# Minibinder variants against a YraN family protein

The target is a YraN family protein from Oceanospirillum.

Target sequence: MTSPTQKAGYKAEDEAESYLISHGLTALERNVHFKTGELDLIMQDRDTLVFVEVRYRKNKRFGSPAETVTRSKQEKLIRSALLYCQKNNITSPWRIDVVAINDNPNSVAREISWIPSAVTA

Starting binder sequence: SLFDLRFNIVKRQINQSEAKGPSPEIEEFKAKLKAVEGDPSKRSELRALFQEVRAYQKEQRRKQ

Every binding outcome here is a prediction drawn from a modeled interface, with structures and outcomes alike computed rather than measured.

## Round 1: Arg6Leu

The binder carrying Arg6Leu is predicted to underperform the running best, here the starting design, in binding the target. Arg6, on binder helix 1, hydrogen-bonds to target Thr26 and the backbone of target Ala27, and rests against target Leu28. A leucine side chain cannot form hydrogen bonds, and the variant has no reliable modeled placement on the target. The starting design stays.

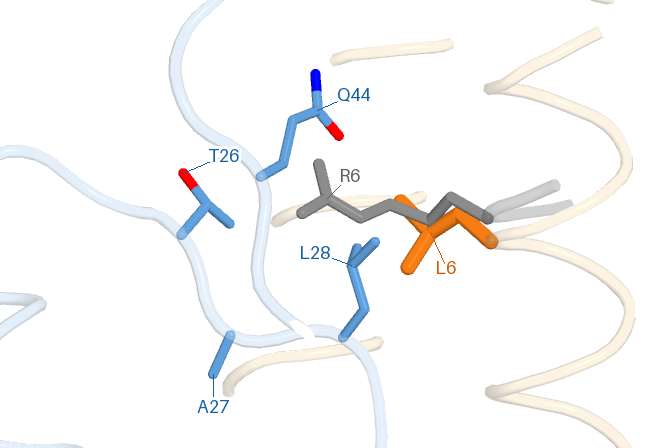
Arg6Leu, with the old side chain in gray, the new one in orange, and target Thr26, Ala27, Leu28 and Gln44 in blue. The close-ups each come from a single predicted structure, whose polar contacts are dashed; the text follows the consensus of the predictions, so the two can differ.

## Round 2: Arg6Gln

With Arg6Gln, the binder is expected to bind about as tightly as the running best. Glutamine keeps the contact with target Leu28 but loses the hydrogen bonds, while binder Arg47 comes to rest on target Thr26. Those bonds therefore seem dispensable in this background, and glutamine may fare better than leucine because its polar tip suits the polar groups nearby. The edit is not carried forward.

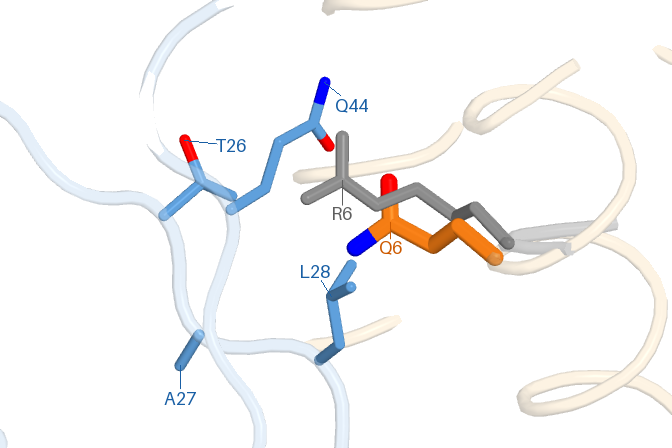
Arg6Gln beside target Thr26, Ala27, Leu28 and Gln44.

## Round 3: Arg47Val

The predicted verdict on Arg47Val is strongly beneficial. Position 47 lies on binder helix 3, and neither arginine nor valine makes a steady target contact in this comparison, so the contacts do not explain the gain. One possibility is that a compact nonpolar side chain fits the edge of the interface more easily than a long charged one. This variant becomes the running best.

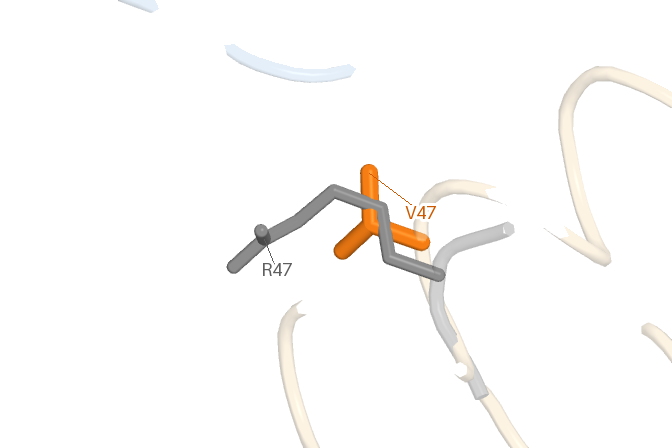
Arg47Val, with no target residue close enough to be drawn.

## Round 4: Arg54Phe

The binder carrying Arg54Phe is predicted to fall far short of the running best. Arg54, on binder helix 3, forms a salt bridge with target Glu17, although it also sits near the like charge of target Arg30. Phenylalanine removes both the attraction and the repulsion, and no dependable binding pose emerges. The salt bridge plausibly matters more than the nearby positive charge. Arg54 stays.

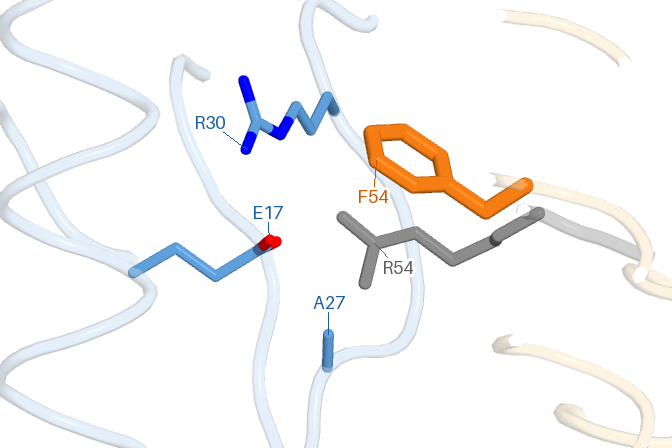
Arg54Phe beside target Glu17, Ala27 and Arg30.

## Round 5: Arg6Leu

With Arg6Leu, now alongside Val47, the binder is expected to bind far less tightly. In the running best, binder Arg6 hydrogen-bonds to target Gln44 in addition to its contacts with target Thr26, Ala27 and Leu28. Leucine again leaves the complex poorly defined. The penalty is larger than in round 1, perhaps because there is now more polar bonding to lose, and the edit is dropped.

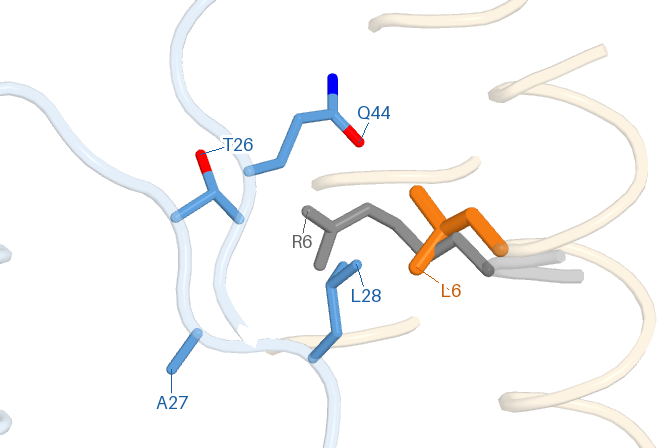
Arg6Leu with target Thr26, Ala27, Leu28 and Gln44.

## Round 6: Arg12Asp

For Arg12Asp, the computed verdict is strongly detrimental. Arg12, on binder helix 1, makes a salt bridge with target Glu29. Aspartate shortens the side chain and reverses its charge, which would turn an attraction into a possible repulsion. The variant cannot be placed on the target with confidence, and Arg12 stays.

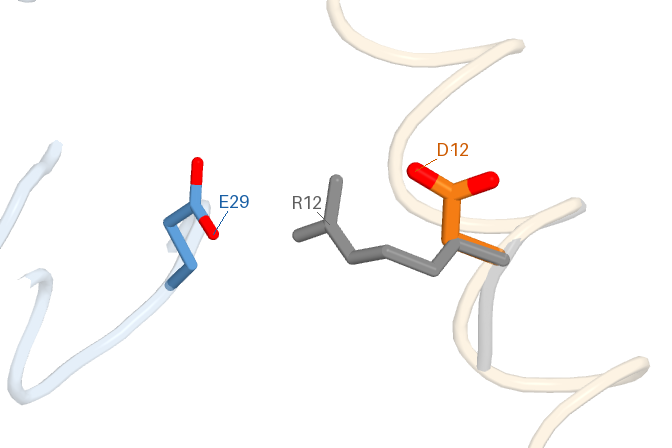
Arg12Asp laid onto the earlier design's pose, beside target Glu29.

## Round 7: Gln13Asp

The binder carrying Gln13Asp is predicted to outperform the running best in binding the target. Gln13, on binder helix 1, only grazes target Leu28, and aspartate makes no lasting target contact. The contacts leave this gain unexplained, though an indirect effect of the added negative charge is possible. The running best now carries Val47 and Asp13.

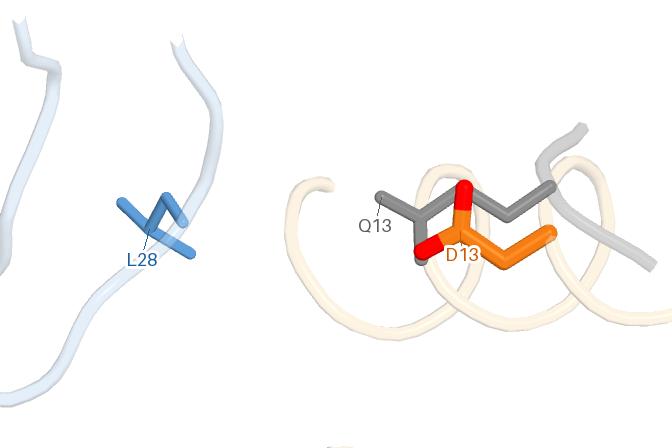
Gln13Asp beside target Leu28.

## Round 8: Arg12His

With Arg12His, the binder is expected to bind much less tightly. Histidine is shorter than arginine and mostly uncharged at neutral pH, so it is probably a poor substitute in the salt bridge to target Glu29. No trustworthy pose results, and the running best is unchanged.

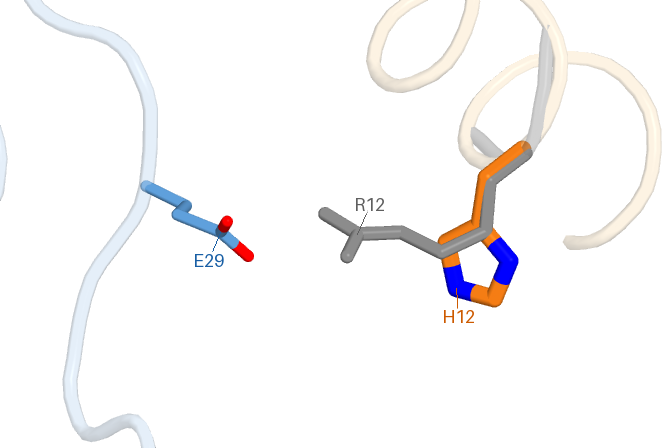
Arg12His superimposed on the earlier design's pose, with target Glu29.

## Round 9: Arg12Asn

The modeled verdict on Arg12Asn is strongly detrimental. Asparagine can form hydrogen bonds, but it lacks the charge and reach that pair binder Arg12 with target Glu29, and the variant's placement is uncertain. Polarity alone appears insufficient here. The edit is set aside.

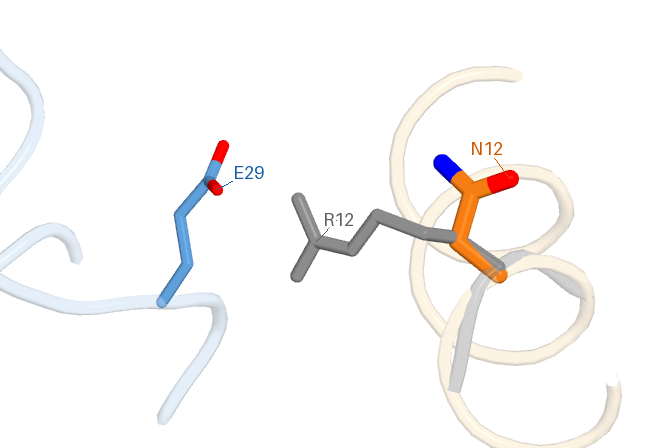
Arg12Asn laid onto the earlier design's pose, near target Glu29.

## Round 10: Leu2Asn

The binder carrying Leu2Asn is predicted to underperform the running best by a wide margin. Leu2, at the start of binder helix 1, nestles among target Gln44, Asp47, Thr48, Leu49 and Ser92. Asparagine still lies against target Gln44 and hydrogen-bonds to it and to the backbone of target Asp47, but the rest of the packing disappears. Binder Arg6 also loses its own bond to target Gln44. The new hydrogen bonds apparently do not repay these losses, so Leu2 stays.

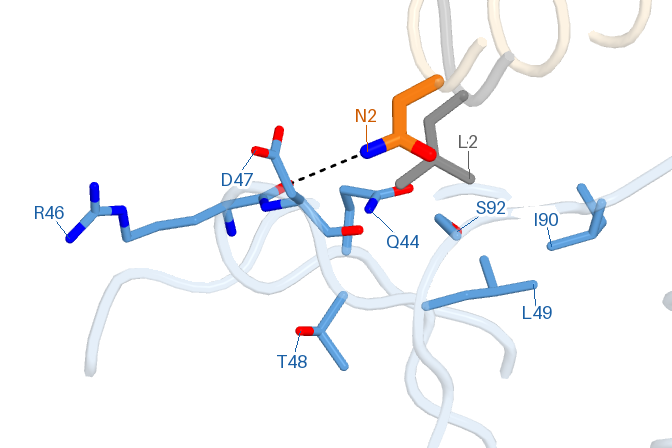
Leu2Asn among target Gln44, Arg46, Asp47, Thr48, Leu49, Ile90 and Ser92.

## Round 11: Leu2Tyr

With Leu2Tyr, the binder is expected to bind far less tightly. Tyrosine brings a large, rigid ring to the site where leucine fits between target Gln44, Leu49, Ser92 and their neighbors. The ring may be too bulky, although without a reliable pose no particular clash can be identified. The edit is dropped.

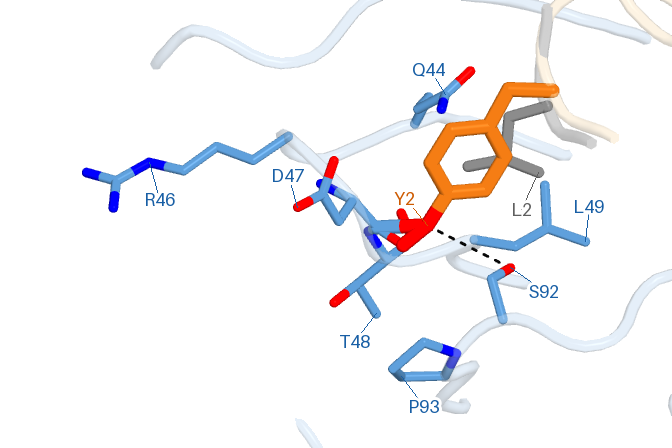
Leu2Tyr among target Gln44, Arg46, Asp47, Thr48, Leu49, Ser92 and Pro93.

## Round 12: Arg6Leu

For Arg6Leu in the binder with Val47 and Asp13, the predicted verdict is strongly detrimental. Leucine cannot replace the hydrogen bonds from binder Arg6 to target Thr26, Gln44 and the Ala27 backbone, and the model again settles on no convincing complex. Asp13 does not appear to ease the preference for a polar residue at position 6. Arg6 stays.

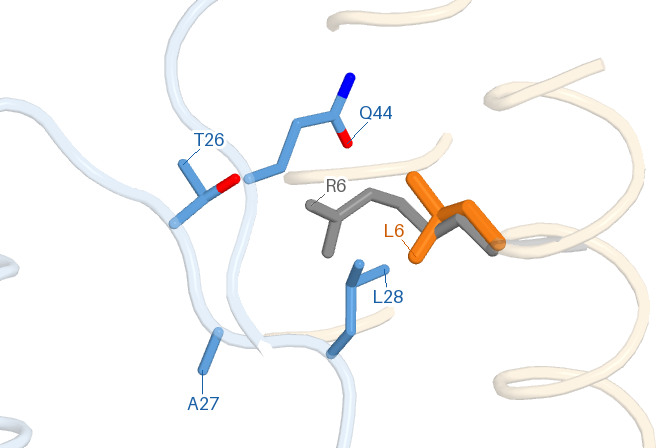
Arg6Leu laid onto the earlier design's pose, with target Thr26, Ala27, Leu28 and Gln44.

## Round 13: Arg12Leu

The binder carrying Arg12Leu is predicted to trail far behind the running best. Leucine suits a helix but offers no charge to target Glu29, and the variant has no well-defined pose. This suggests that the trouble at binder position 12 comes from losing the salt bridge more than from disturbing the helix. The edit is not kept.

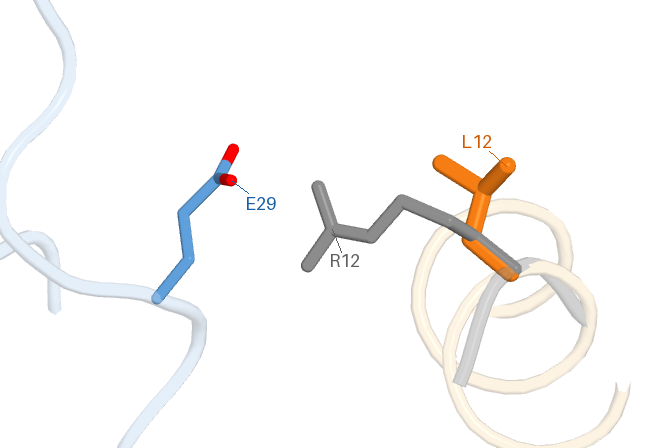
Arg12Leu superimposed on the earlier design's pose, beside target Glu29.

## Round 14: Val47Ala

With Val47Ala, the binder is expected to bind much less tightly. In the running best, binder Val47 just brushes target Thr26, whereas alanine holds no steady contact. Helix 1 is affected too: binder Leu2 loses its packing against target Ser92, and binder Arg6 its hydrogen bond to target Gln44. Valine's light contact hardly explains so large a drop, but it may help set how the whole binder sits. Val47 stays.

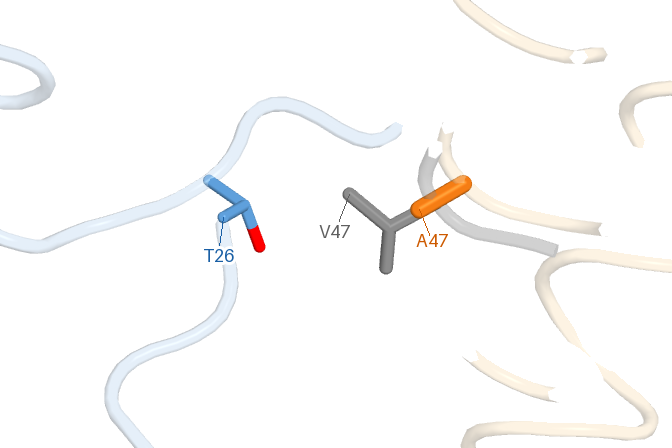
Val47Ala beside target Thr26.

## Round 15: Leu5Gly

The computed verdict on Leu5Gly is strongly detrimental. Leu5, on binder helix 1, lies against target Tyr84, Asn88 and Ile90. Glycine has no side chain to cover that patch and also tends to loosen helices, and either effect could contribute. The variant finds no reliable position on the target, and Leu5 stays.

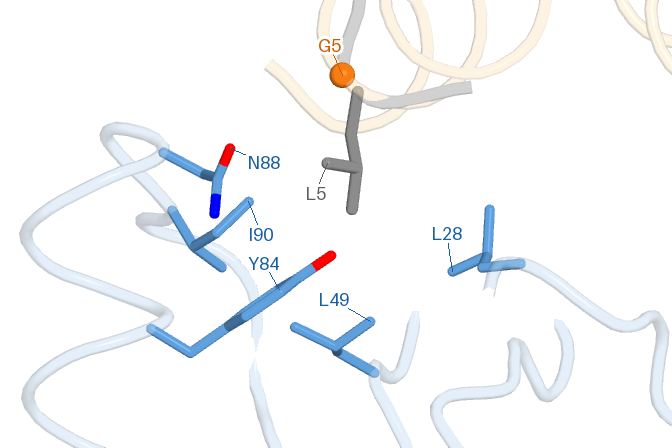
Leu5Gly laid onto the earlier design's pose, with target Leu28, Leu49, Tyr84, Asn88 and Ile90.

## Round 16: Val47Ser

The binder carrying Val47Ser is predicted to bind far more weakly than the running best. Serine gives up valine's faint contact with target Thr26, and binder Arg6 again loses its hydrogen bond to target Gln44. Together with alanine and arginine, this suggests that position 47 favors moderate nonpolar bulk, with effects that are largely indirect. Val47 is retained.

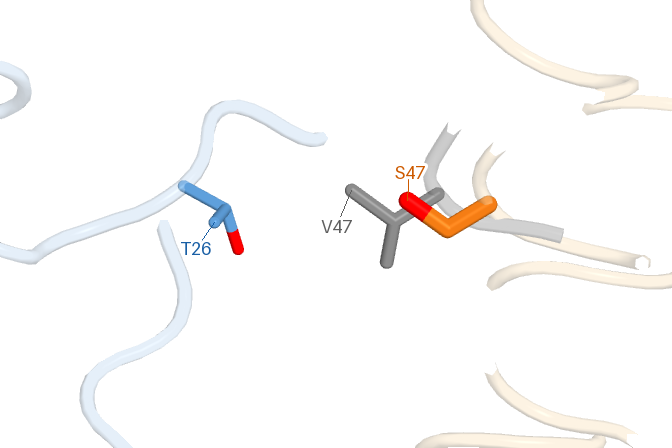
Val47Ser beside target Thr26.

## Round 17: Phe50Asn

With Phe50Asn, the binder is expected to bind more tightly. Phe50, on binder helix 3, presses against target Ala27 and Leu28, which asparagine only skims. In exchange, binder Val47 now packs against target Thr26, and binder Gln51 gains a hydrogen bond to the backbone of target Ala27. Removing the ring may let helix 3 settle more closely against this target strand. Asn50 joins Val47 and Asp13 in the running best.

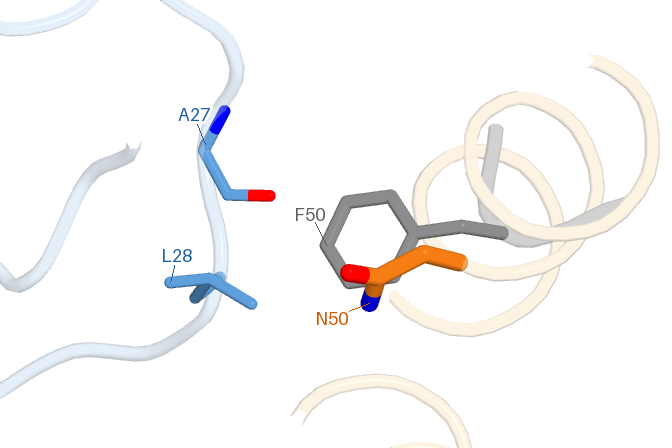
Phe50Asn beside target Ala27 and Leu28.

## Round 18: Arg12Leu

For Arg12Leu, now alongside Asn50, the predicted verdict is strongly detrimental. Binder Arg12 still pairs with target Glu29 in the running best, and leucine again leaves no credible pose. The added helix 3 contacts do not seem to make this salt bridge expendable. Arg12 stays.

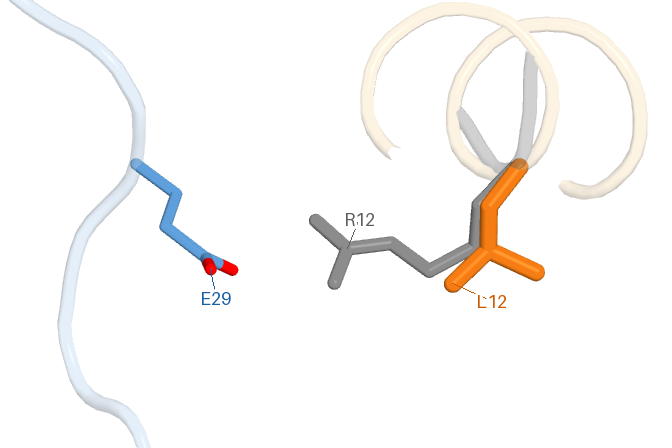
Arg12Leu laid onto the earlier design's pose, with target Glu29.

## Round 19: Leu5Ile

The binder carrying Leu5Ile is predicted to underperform the running best by a large margin. Binder Leu5 now contacts target Leu49, Tyr84, Asn88 and Ile90, of which isoleucine keeps only Ile90. The two side chains are alike in size and both nonpolar, but isoleucine branches closer to the backbone, so shape is the likely cause of the loss. The edit is dropped.

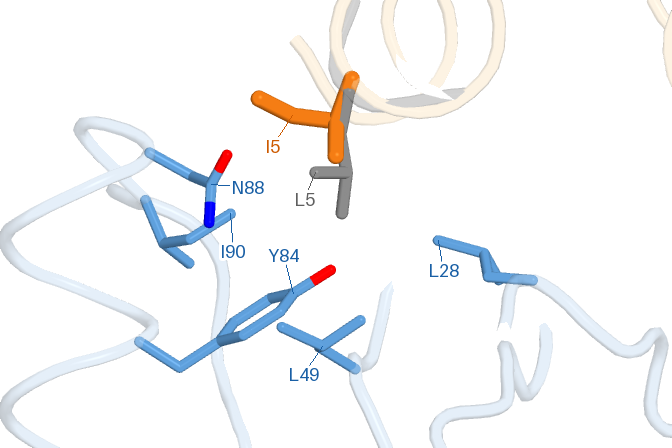
Leu5Ile among target Leu28, Leu49, Tyr84, Asn88 and Ile90.

## The overall best design

The best design carries Gln13Asp, Arg47Val and Phe50Asn. It ranks far above the start in predicted binding, and its interface is modeled with confidence.

Final binder sequence: SLFDLRFNIVKRDINQSEAKGPSPEIEEFKAKLKAVEGDPSKRSELVALNQEVRAYQKEQRRKQ

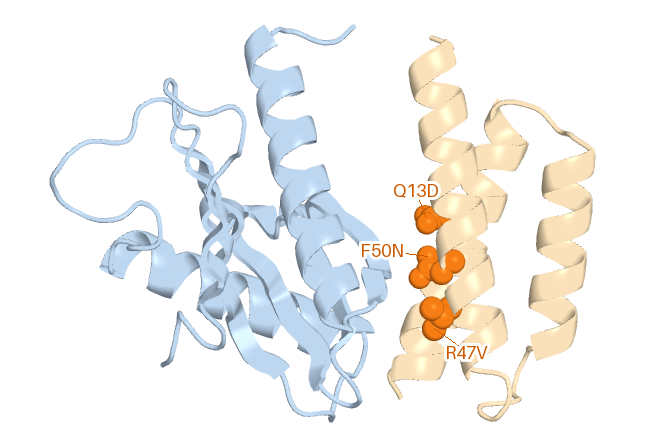
The whole final complex, with the target in pale blue, the binder in pale orange, and the side chains that differ from the start as orange spheres.

## What this target wants from a binder

On binder helix 1, the predictions favor closely fitted leucines at positions 2 and 5. Leu2 fills the site around target Gln44, Leu49 and Ser92, where polar asparagine and bulky tyrosine both fare poorly. Leu5 covers target Leu49, Tyr84, Asn88 and Ile90, and neither glycine nor isoleucine can stand in for it. Binder Ile9 adds packing against target Leu28 and Glu29, though no edit tests it.

The predictions also favor arginine at binder positions 6, 12 and 54. Arg6 hydrogen-bonds to target Thr26, Gln44 and the Ala27 backbone; glutamine matches it in the starting design, while leucine loses in every background tried. Arg12 pairs with target Glu29 and Arg54 with target Glu17, and every tested replacement of either is strongly disfavored. Binder Lys58, also untested, adds a salt bridge to target Asp14.

Where binder helix 3 meets the target strand from Thr26 to Leu28, the predictions favor modest side chains. Valine at position 47 does far better than long arginine or small alanine and serine. Asparagine at position 50 does better than phenylalanine, possibly by letting binder Gln51 reach the target backbone. Back on helix 1, aspartate is favored over glutamine at position 13, for reasons the contacts do not reveal. The changes to avoid, by these predictions, are removing the positive charges that face the target's glutamates, reshaping the two leucines, putting leucine at position 6 and shrinking Val47.